# Nanobody mutations at a helical face of FliT

The target is FliT, the bacterial flagellar chaperone for FliD: MQVTEELNQINELLRRALDCLLTIPAEDEKTDELVSNLQELVSRRQTLLQALIEEVQSPELLEEQLELTATFEQHAKAIRQQRQELLALRSQNKRQVNVYKSIDANR

The starting nanobody (VHH) is: EVQLVESGGGLVQPGRSLTLSCAASGFTGTIFSAGWYRQAPGKQRELVAAIFDGHLKYADSVKGRFTISRDNAKNSIYLQMNSLRPEDTALYYCAAIIRDGTIRTYWGQGTQVTVSS

Predicted starting complex, target first:
């Protein structure tokens, strides 16, 4: 199996994983596994890029893959930021509920 | 404009050492990869050593003899070549993949290394 073929497979899996995370509504707990899968795909992709640079006689062939890397990283960063904002909002809502529960218990 | 300028080549006897330097200038962005390539007369250009994402890669023919390093403050890439052999004779090129707007590969003009008795 050529490094290029594996890289194309990983690129497609990454594209699908990012699309999935962008379309899933705010279901924080379900997204933990998807975010972990995304991180594994990114890590595997980076390993393949390192192997590709050893095999390539012309580094120009890496330019398109590195542009894809920048795109994938930007999308993954946006998803992580959205998730951090949702988790922060969720914690704020938990605190408001806990305040009400404390008040009720003291009644 | 992005420029890569190599230096340090020359004529040396087998078993000796040389240090090649590559100074990169003319950009404000990120260097994704930098490396040394070589081309002997009548042969295809081949990777000698590269730095990619903090990892070092070497051609099998130079492992244990050559060391690539990078000085980020000077935007410089070095190739320490020890235990030189006649088969290391080649034109050595510095190459870097740099984001300055878009991601592009830049090449130096090359520096000749000749290993001969």
């Amino acid at each position: 199996m050529q490094v290029t073929e594996e890289l194309n497979q990983i690129n497609e899996l990454l594209r699908r994983a990012l699309d999935c995370l962008l379309t899933i509504p705010a279901e924080d707990e379900k997204t933990d596994e998807l975010v972990s899968n995304l991180q594994e795909l990114v890590s595997r992709r980076q390993t393949l890029l390192q192997a590709l640079i050893e095999e390539v006689q012309s580094p120009e062939l890496l330019e398109e893959q590195l542009e894809l890397t920048a795109t994938f990283e930007q999308h993954a960063k946006a998803i992580r930021q959205q998730r951090q904002e949702l988790l922060a909002l969720r914690s704020q809502n938990k605190r408001q509920v806990n305040v009400y529960k404390s008040i009720d218990a003291n009644r | 404009e992005v420029q890569l300028v190599e230096s340090g080549g020359g004529l040396v006897q087998p078993g000796r050492s040389l240090t090649l330097s590559c100074a990169a200038s003319g950009f404000t962005g990120t260097i994704f990869s930098a490396g040394w390539y070589r081309q002997a007369p009548g042969k295809q250009r081949e990777l000698v050593a590269a730095i990619f994402d903090g990892h070092l890669k070497y051609a099998d023919s130079v492992k244990g003899r050559f060391t690539i390093s990078r000085d980020n403050a000077k935007n410089s890439i070095y190739l320490q070549m020890n235990s030189l052999r006649p088969e290391d004779t080649a034109l050595y090129y510095c190459a870097a993949i740099i984001r300055d707007g878009t991601i592009r590969t830049y090449w130096g003009q090359g520096t000749q290394v000749t290993v001969s008795s």

Numbering runs sequentially along each chain, without an antibody scheme. The site lies mainly on two helical stretches of FliT and the turn between them. Leu49, Ile53, Pro59, Leu62 and Leu66 provide nonpolar surface, alongside polar Gln46, Gln50 and Gln57 and acidic Glu54, Glu60, Glu63 and Glu67.

Every structure and outcome here is a computer prediction, with nothing measured at the bench. Each mutant is built on the running best and compared with it, and all mutations are in the binder.

## CDR3 and its neighbours

The first mutant combines p.Arg99Tyr and p.Thr105Gln in CDR3. The starting design has no reliable placement on FliT, so neither old residue has contacts to describe. Predicted affinity is lower, and the start remains the running best. The mutant's placement is also uncertain, leaving the decline unexplained.

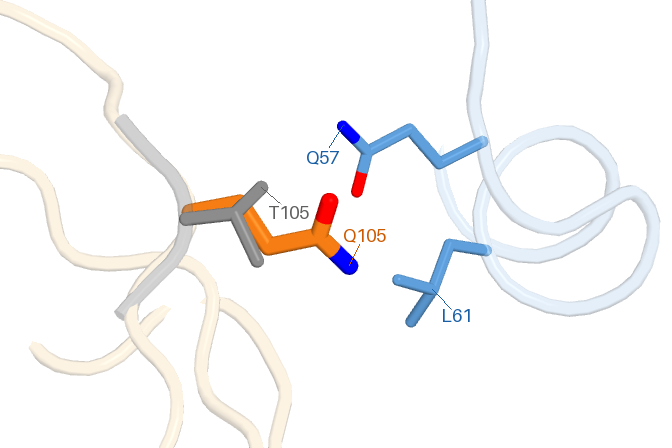
The p.Thr105Gln mutation near target Gln57 and Leu61, with the old binder laid onto the new pose, the old side chain gray, the new one orange and target residues blue. These views use one predicted model apiece and draw its polar contacts as dashes; the text goes by what most predictions agree on, which may be fewer bonds.

Next come p.Ala50Tyr in CDR2 and p.Ala95Thr and p.Thr102Val in CDR3, again with no dependable contacts beforehand. Computed binding stays about level, and the mutations are not kept. Tyr50 lies against target Ile53 and Pro59, while Thr95 only grazes Pro59 and Val102 grazes Glu67. An aromatic ring on nonpolar surface is reasonable chemistry, but plausible contacts alone do not guarantee a better design.

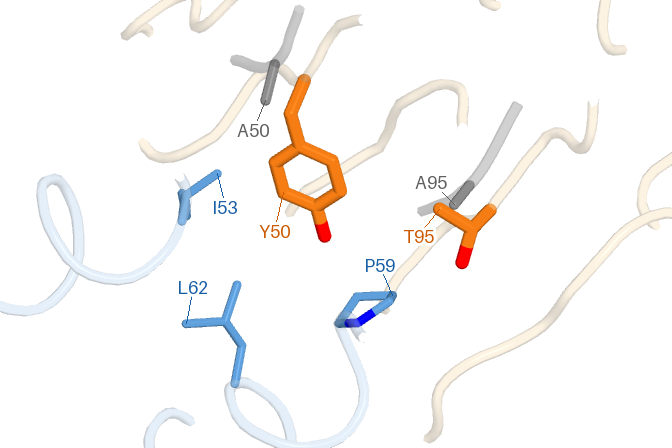
The p.Ala50Tyr and p.Ala95Thr mutations with target Ile53, Pro59 and Leu62.

## CDR2 and the helix around target Gln50

The single mutation p.Lys57His replaces a CDR2 lysine whose partners cannot be assigned in the starting design. The modelled interface improves greatly, and this becomes the running best. His57 hydrogen-bonds to target Gln50 and Glu54 and rests against both, as well as Ile53. Histidine probably suits this mixed patch because its compact ring offers a flat packing surface and directional hydrogen bonds, with much less flexibility than lysine.

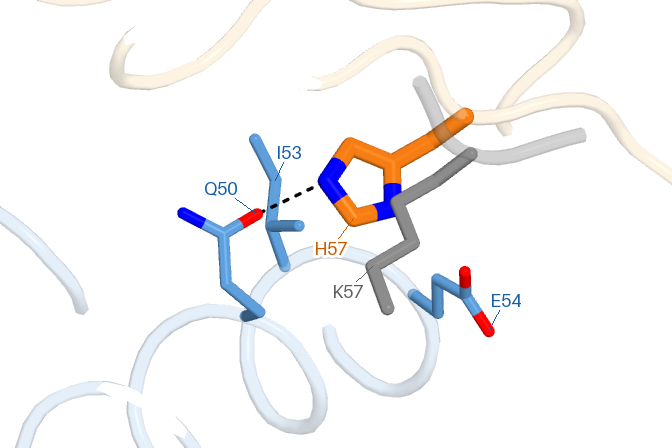
The p.Lys57His mutation with target Gln50, Ile53 and Glu54.

With the binder now placed, its Phe52 sits against target Leu49, Gln50, Ile53 and Leu66, with a backbone hydrogen bond to Gln50. The next mutant is p.Phe52Asn alone. Computed binding goes down sharply, and the complex no longer has a dependable arrangement. Small, polar asparagine presumably cannot cover the nonpolar surface that the phenyl ring spans between the two helices.

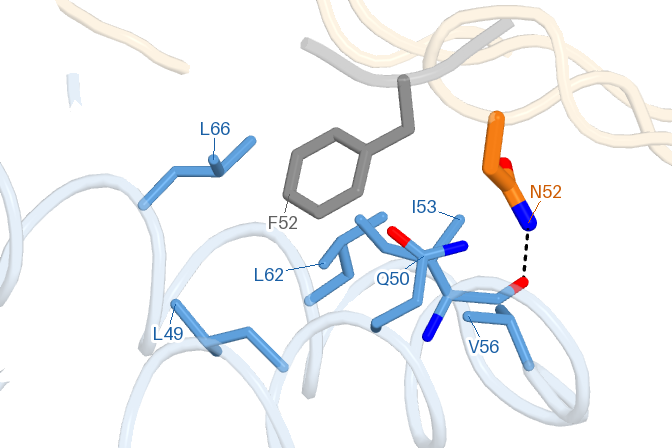
The p.Phe52Asn mutation among target Leu49, Gln50, Ile53, Val56, Leu62 and Leu66.

Another mutant pairs p.Phe52Gly, at that same spot, with p.Thr105Asn. In CDR3, Thr105 contacts target Pro59 and Glu60 and hydrogen-bonds to Glu63 through both backbone and side chain. Predicted affinity is far lower, and no new contacts can be trusted. Removing the phenyl ring could be enough to explain this, so the effect of Asn105 stays unknown.

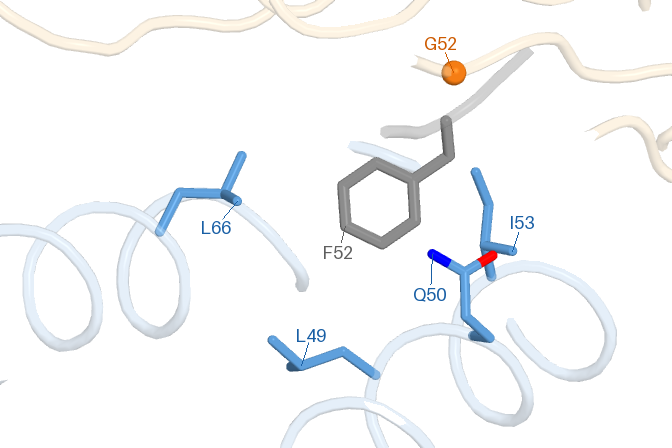
The p.Phe52Gly mutation, laid onto the earlier design's pose, with target Leu49, Gln50, Ile53 and Leu66.

Then p.Phe52Trp arrives with p.Arg99Tyr and p.Ile103His. Besides the Phe52 contacts, this involves the salt bridge from Arg99 to target Glu67, and Ile103, which lies along target Glu63, Leu66 and Glu67 with a backbone hydrogen bond to Glu67. The modelled interface deteriorates severely, leaving the binder's position unresolved. Tryptophan may be too bulky, but a removed salt bridge or the more polar His103 could also be responsible.

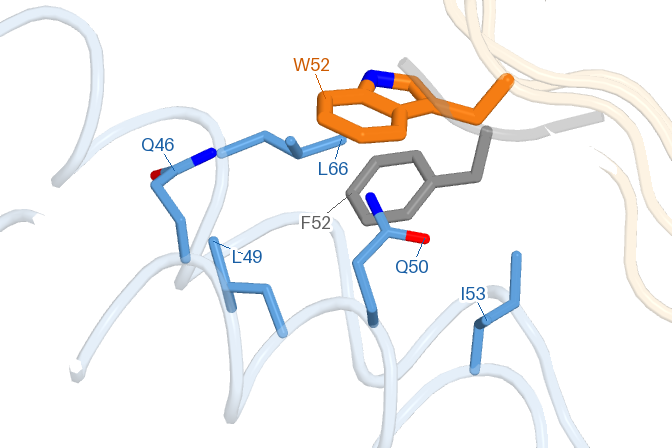
The p.Phe52Trp mutation, laid onto the earlier design's pose, with target Gln46, Leu49, Gln50, Ile53 and Leu66.

## Around target Pro59

The pair p.His55Leu and p.Thr105His changes a CDR2 histidine that leans on target Gln50 and the threonine beside target Pro59, Glu60 and Glu63. Computed binding goes down a long way, with no reliable placement. A histidine ring may not reproduce the hydrogen bond from threonine's short hydroxyl to Glu63, though Leu55 could share the blame.

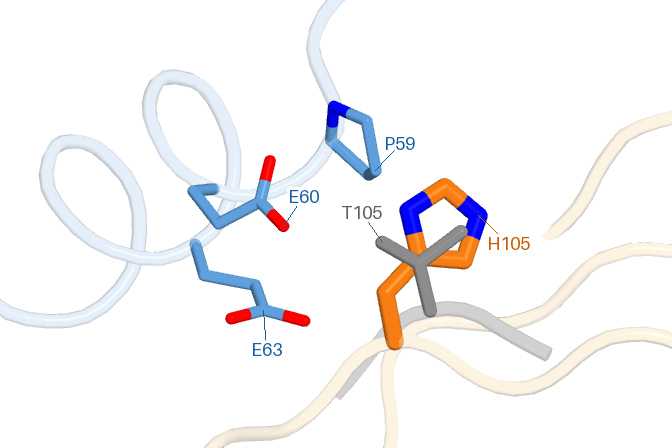
The p.Thr105His mutation with target Pro59, Glu60 and Glu63.

In CDR1, p.Ser33Tyr enlarges a residue that only brushes target Ile53. Predicted affinity is essentially unchanged, so the running best keeps serine. Tyr33 does reach target Ile53, Pro59 and Leu62, a sensible setting for an aromatic ring. The contacts do not explain why that extra coverage brings no clear gain.

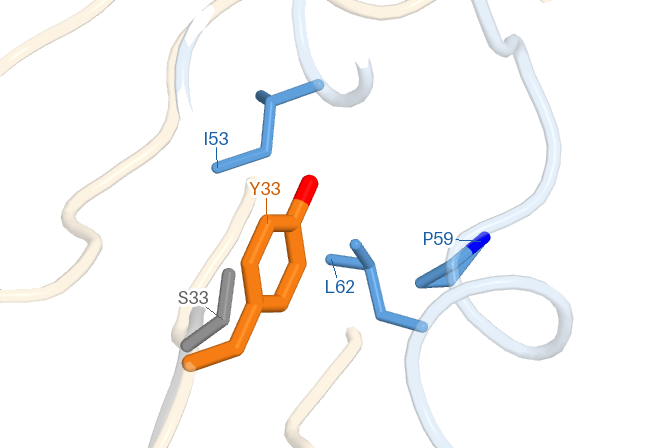
The p.Ser33Tyr mutation with target Ile53, Pro59 and Leu62.

With p.His55Gln and p.Thr105Tyr, the residues facing target Gln50 and the Pro59, Glu60 and Glu63 patch change again. The result is a large deterioration of the modelled interface. Gln55 still contacts Gln50. Tyr105 lies against target Pro59, Leu62 and Glu63 and keeps the backbone hydrogen bond, but loses the side-chain bond to Glu63 and the contact with Glu60.

Other contacts shift too. Binder Tyr37 and Ile97 leave target Pro59, and His57 stops packing against target Glu54, while binder Tyr37 and Leu47 pick up target Val56 and Glu54, respectively. This suggests that the large ring displaces its neighbours, although neither mutation is tested alone.

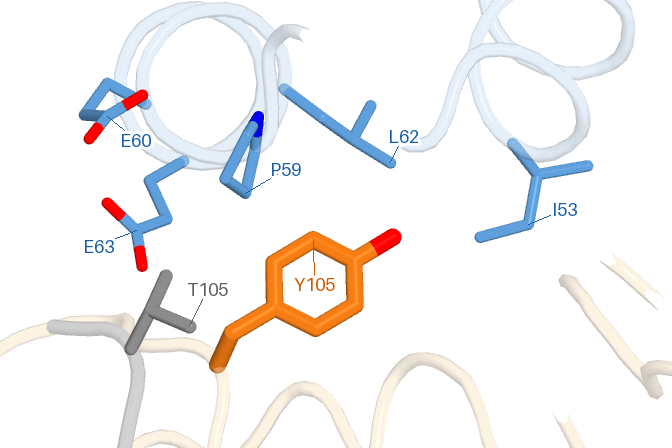
The p.Thr105Tyr mutation with target Ile53, Pro59, Glu60, Leu62 and Glu63.

## Across the two helices

The next mutant carries p.Phe52Tyr and p.Arg99Thr, changing the ring against target Leu49, Gln50, Ile53 and Leu66 and the arginine paired with target Glu67. Predicted affinity is much lower, and the docking becomes uncertain. Tyrosine adds only a hydroxyl, but burying one without a partner is costly, which may be the problem here. A contribution from Thr99 cannot be excluded.

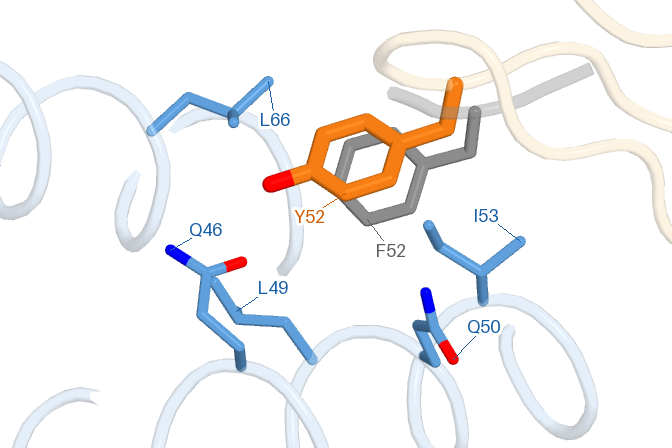
The p.Phe52Tyr mutation with target Gln46, Leu49, Gln50, Ile53 and Leu66.

Now p.His57Tyr is combined with p.Ile97Met. His57 engages target Gln50, Ile53 and Glu54, while Ile97 in CDR3 sits against target Pro59, Leu62 and Leu66. Computed binding goes down steeply, and no trustworthy complex emerges. Tyrosine may be too long to reproduce histidine's hydrogen bonds, and flexible methionine may fit less snugly than branched isoleucine. The two effects cannot be separated.

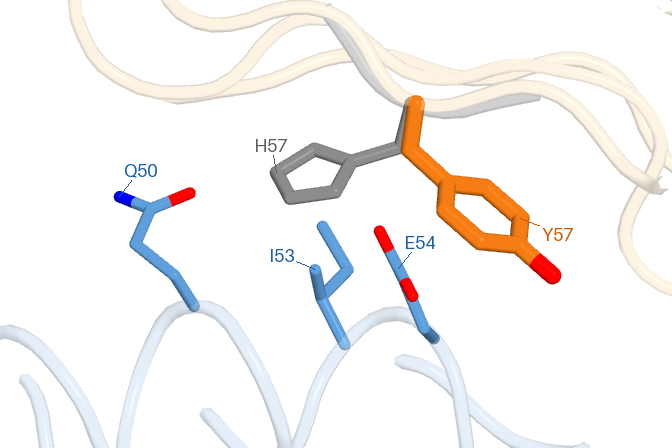
The p.His57Tyr mutation, laid onto the earlier design's pose, with target Gln50, Ile53 and Glu54.

## CDR1 and the interface rim

Three CDR1 mutations come together: p.Thr30Ser, p.Phe32Leu and p.Ser33Tyr. Beforehand, Thr30 has no consistent partner, Phe32 contacts target Leu66, and Ser33 just reaches target Ile53. The modelled interface improves, and all three join His57 in the running best.

Ser30 remains unengaged, Leu32 keeps the Leu66 contact, and Tyr33 covers target Ile53, Pro59 and Leu62. Elsewhere, binder Phe52 gains target Leu62, His55 hydrogen-bonds to target Gln50, and Ile97 takes over from Ile103 against target Glu63. The Arg99 salt bridge disappears. Since Tyr33 alone makes little difference, the gain seems to need at least one of the other mutations. Perhaps the smaller Leu32 lets the neighbouring residues settle more closely.

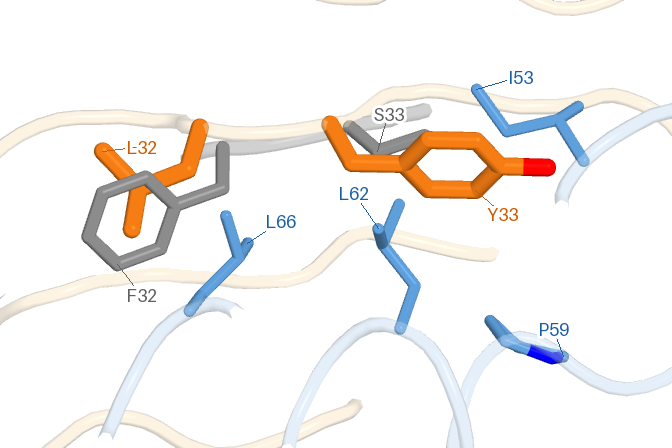
The p.Ser33Tyr and p.Phe32Leu mutations with target Ile53, Pro59, Leu62 and Leu66.

On that background, p.Ser30Thr restores threonine at a position without steady contacts, and p.Arg99Phe replaces an arginine that now only skims target Ala70. Predicted affinity is higher, making this the running best. Neither new residue consistently touches FliT, so direct contacts do not explain the gain. An effect on loop shape is possible, but that is conjecture.

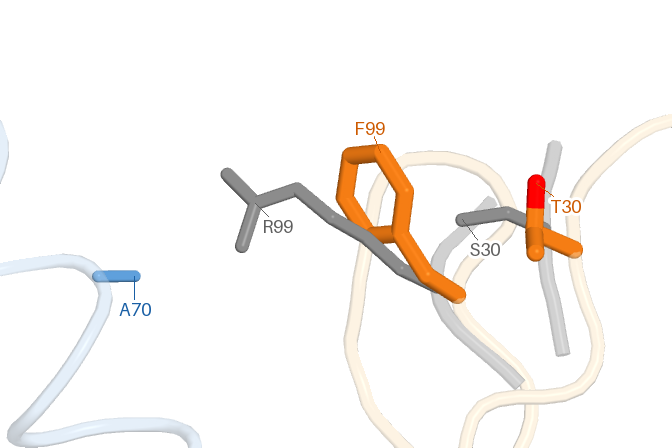
The p.Arg99Phe and p.Ser30Thr mutations with target Ala70.

## CDR2 and CDR3 at the centre of the site

Another mutant combines p.Phe52Trp, p.Asp53Glu and p.Ile103Leu. Phe52 now contacts target Leu49, Gln50, Ile53, Leu62 and Leu66. Binder Asp53 lightly touches target Gln46, Gln50 and Arg107, and Ile103 rests on target Leu66 and Glu67. The modelled interface deteriorates drastically and loses its defined arrangement. Both Trp52 mutants therefore fare badly with different companions, which points toward an oversized ring without proving it.

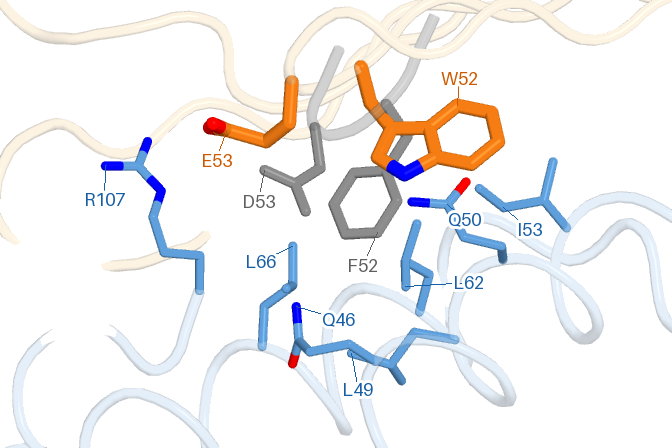
The p.Phe52Trp and p.Asp53Glu mutations, laid onto the earlier design's pose, with target Gln46, Leu49, Gln50, Ile53, Leu62, Leu66 and Arg107.

The pair p.Phe52Leu and p.Arg104Lys changes the same phenylalanine and an arginine in glancing contact with target Glu63. Computed binding goes down, though less than for the other position 52 mutants. Leu52 retains target Leu49, Gln50 and Ile53 and the backbone hydrogen bond, but misses Leu62 and Leu66. Lys104 grazes Glu63 much as arginine does. Binder Tyr37 and Leu47 also stop packing against target Gln57, and Ile97 loses Glu63. Leucine seems to have suitable chemistry but too little reach to bridge both helices.

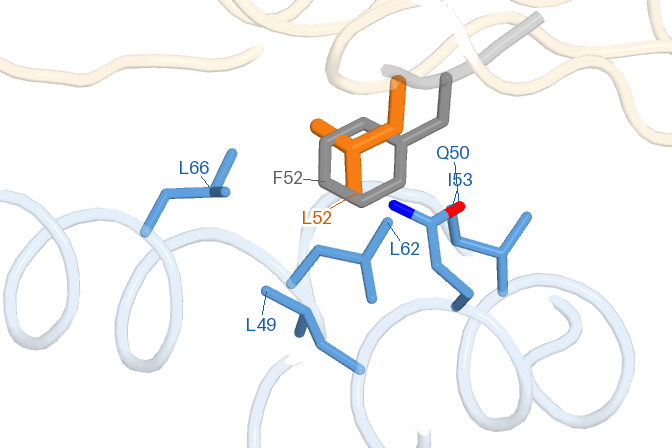
The p.Phe52Leu mutation with target Leu49, Gln50, Ile53, Leu62 and Leu66.

Together, p.His55Gln, p.His57Thr and p.Ile97Ser alter the histidine against target Gln50, the histidine bonded to target Gln50 and Glu54, and the isoleucine on target Pro59, Leu62, Glu63 and Leu66. Predicted affinity is far lower, and the running best stands.

Gln55 shifts to target Gln46. Thr57 keeps a hydrogen bond to Gln50 and contact with target Ile53 and Glu54, but no longer bonds to Glu54. Ser97 scarcely reaches Pro59 and Leu66. Binder Leu47 also lets go of target Gln57, and Phe52 loses its backbone bond to Gln50. New contacts from Tyr33 to target Leu66 and Ile103 to target Glu63 evidently do not compensate. Reduced nonpolar packing and a thinner hydrogen-bond network probably both contribute.

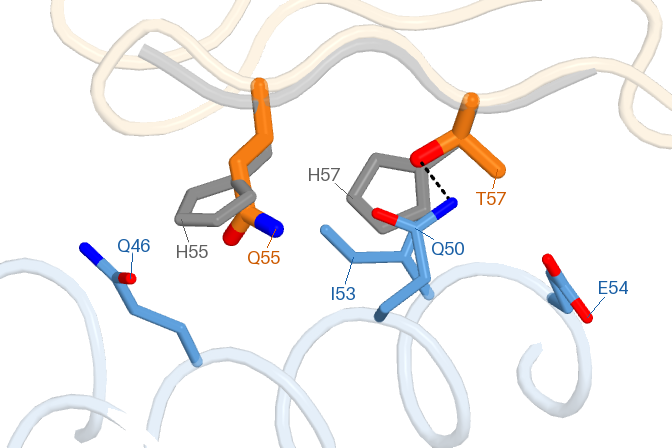
The p.His57Thr and p.His55Gln mutations, with the old binder laid onto the new pose, beside target Gln46, Gln50, Ile53 and Glu54.

## The whole interface

The best design overall carries p.Phe32Leu, p.Ser33Tyr, p.Lys57His and p.Arg99Phe: EVQLVESGGGLVQPGRSLTLSCAASGFTGTILYAGWYRQAPGKQRELVAAIFDGHLHYADSVKGRFTISRDNAKNSIYLQMNSLRPEDTALYYCAAIIFDGTIRTYWGQGTQVTVSS

Its predicted affinity is far higher than the start's, and its interface is modelled with confidence.

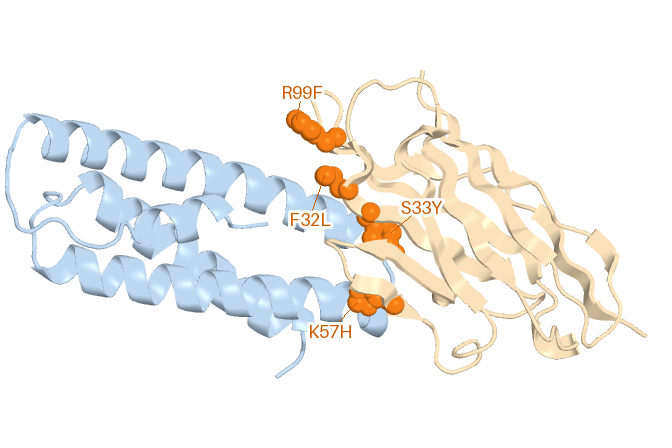
The whole final complex, with FliT pale blue, the binder pale orange and side chains that differ from the start as orange spheres.

The predictions favor a binder that bridges FliT's two helices with closely fitted nonpolar side chains and hydrogen-bonds to the polar residues around them. The clearest preferences are phenylalanine at binder position 52, spanning target Leu49, Ile53, Leu62 and Leu66, and histidine at 57, bonding to target Gln50 and Glu54.

Evidence from combined mutations also favors branched, nonpolar Ile97 and Ile103, a small hydroxyl residue like Thr105 facing target Glu63, and Leu32 alongside Tyr33. Phe99 accompanies a gain without a steady contact, and the salt bridge at that position appears dispensable. Binder His55 rests on target Gln50, while framework Tyr37, Leu47 and Trp107 cover the region around target Gln57, Pro59 and Glu60.

The predictions argue against making position 52 smaller, more polar or bulkier, and against replacing His57. Less certainly, since these changes never come alone, they also disfavor shrinking Ile97 or putting a larger side chain at 105.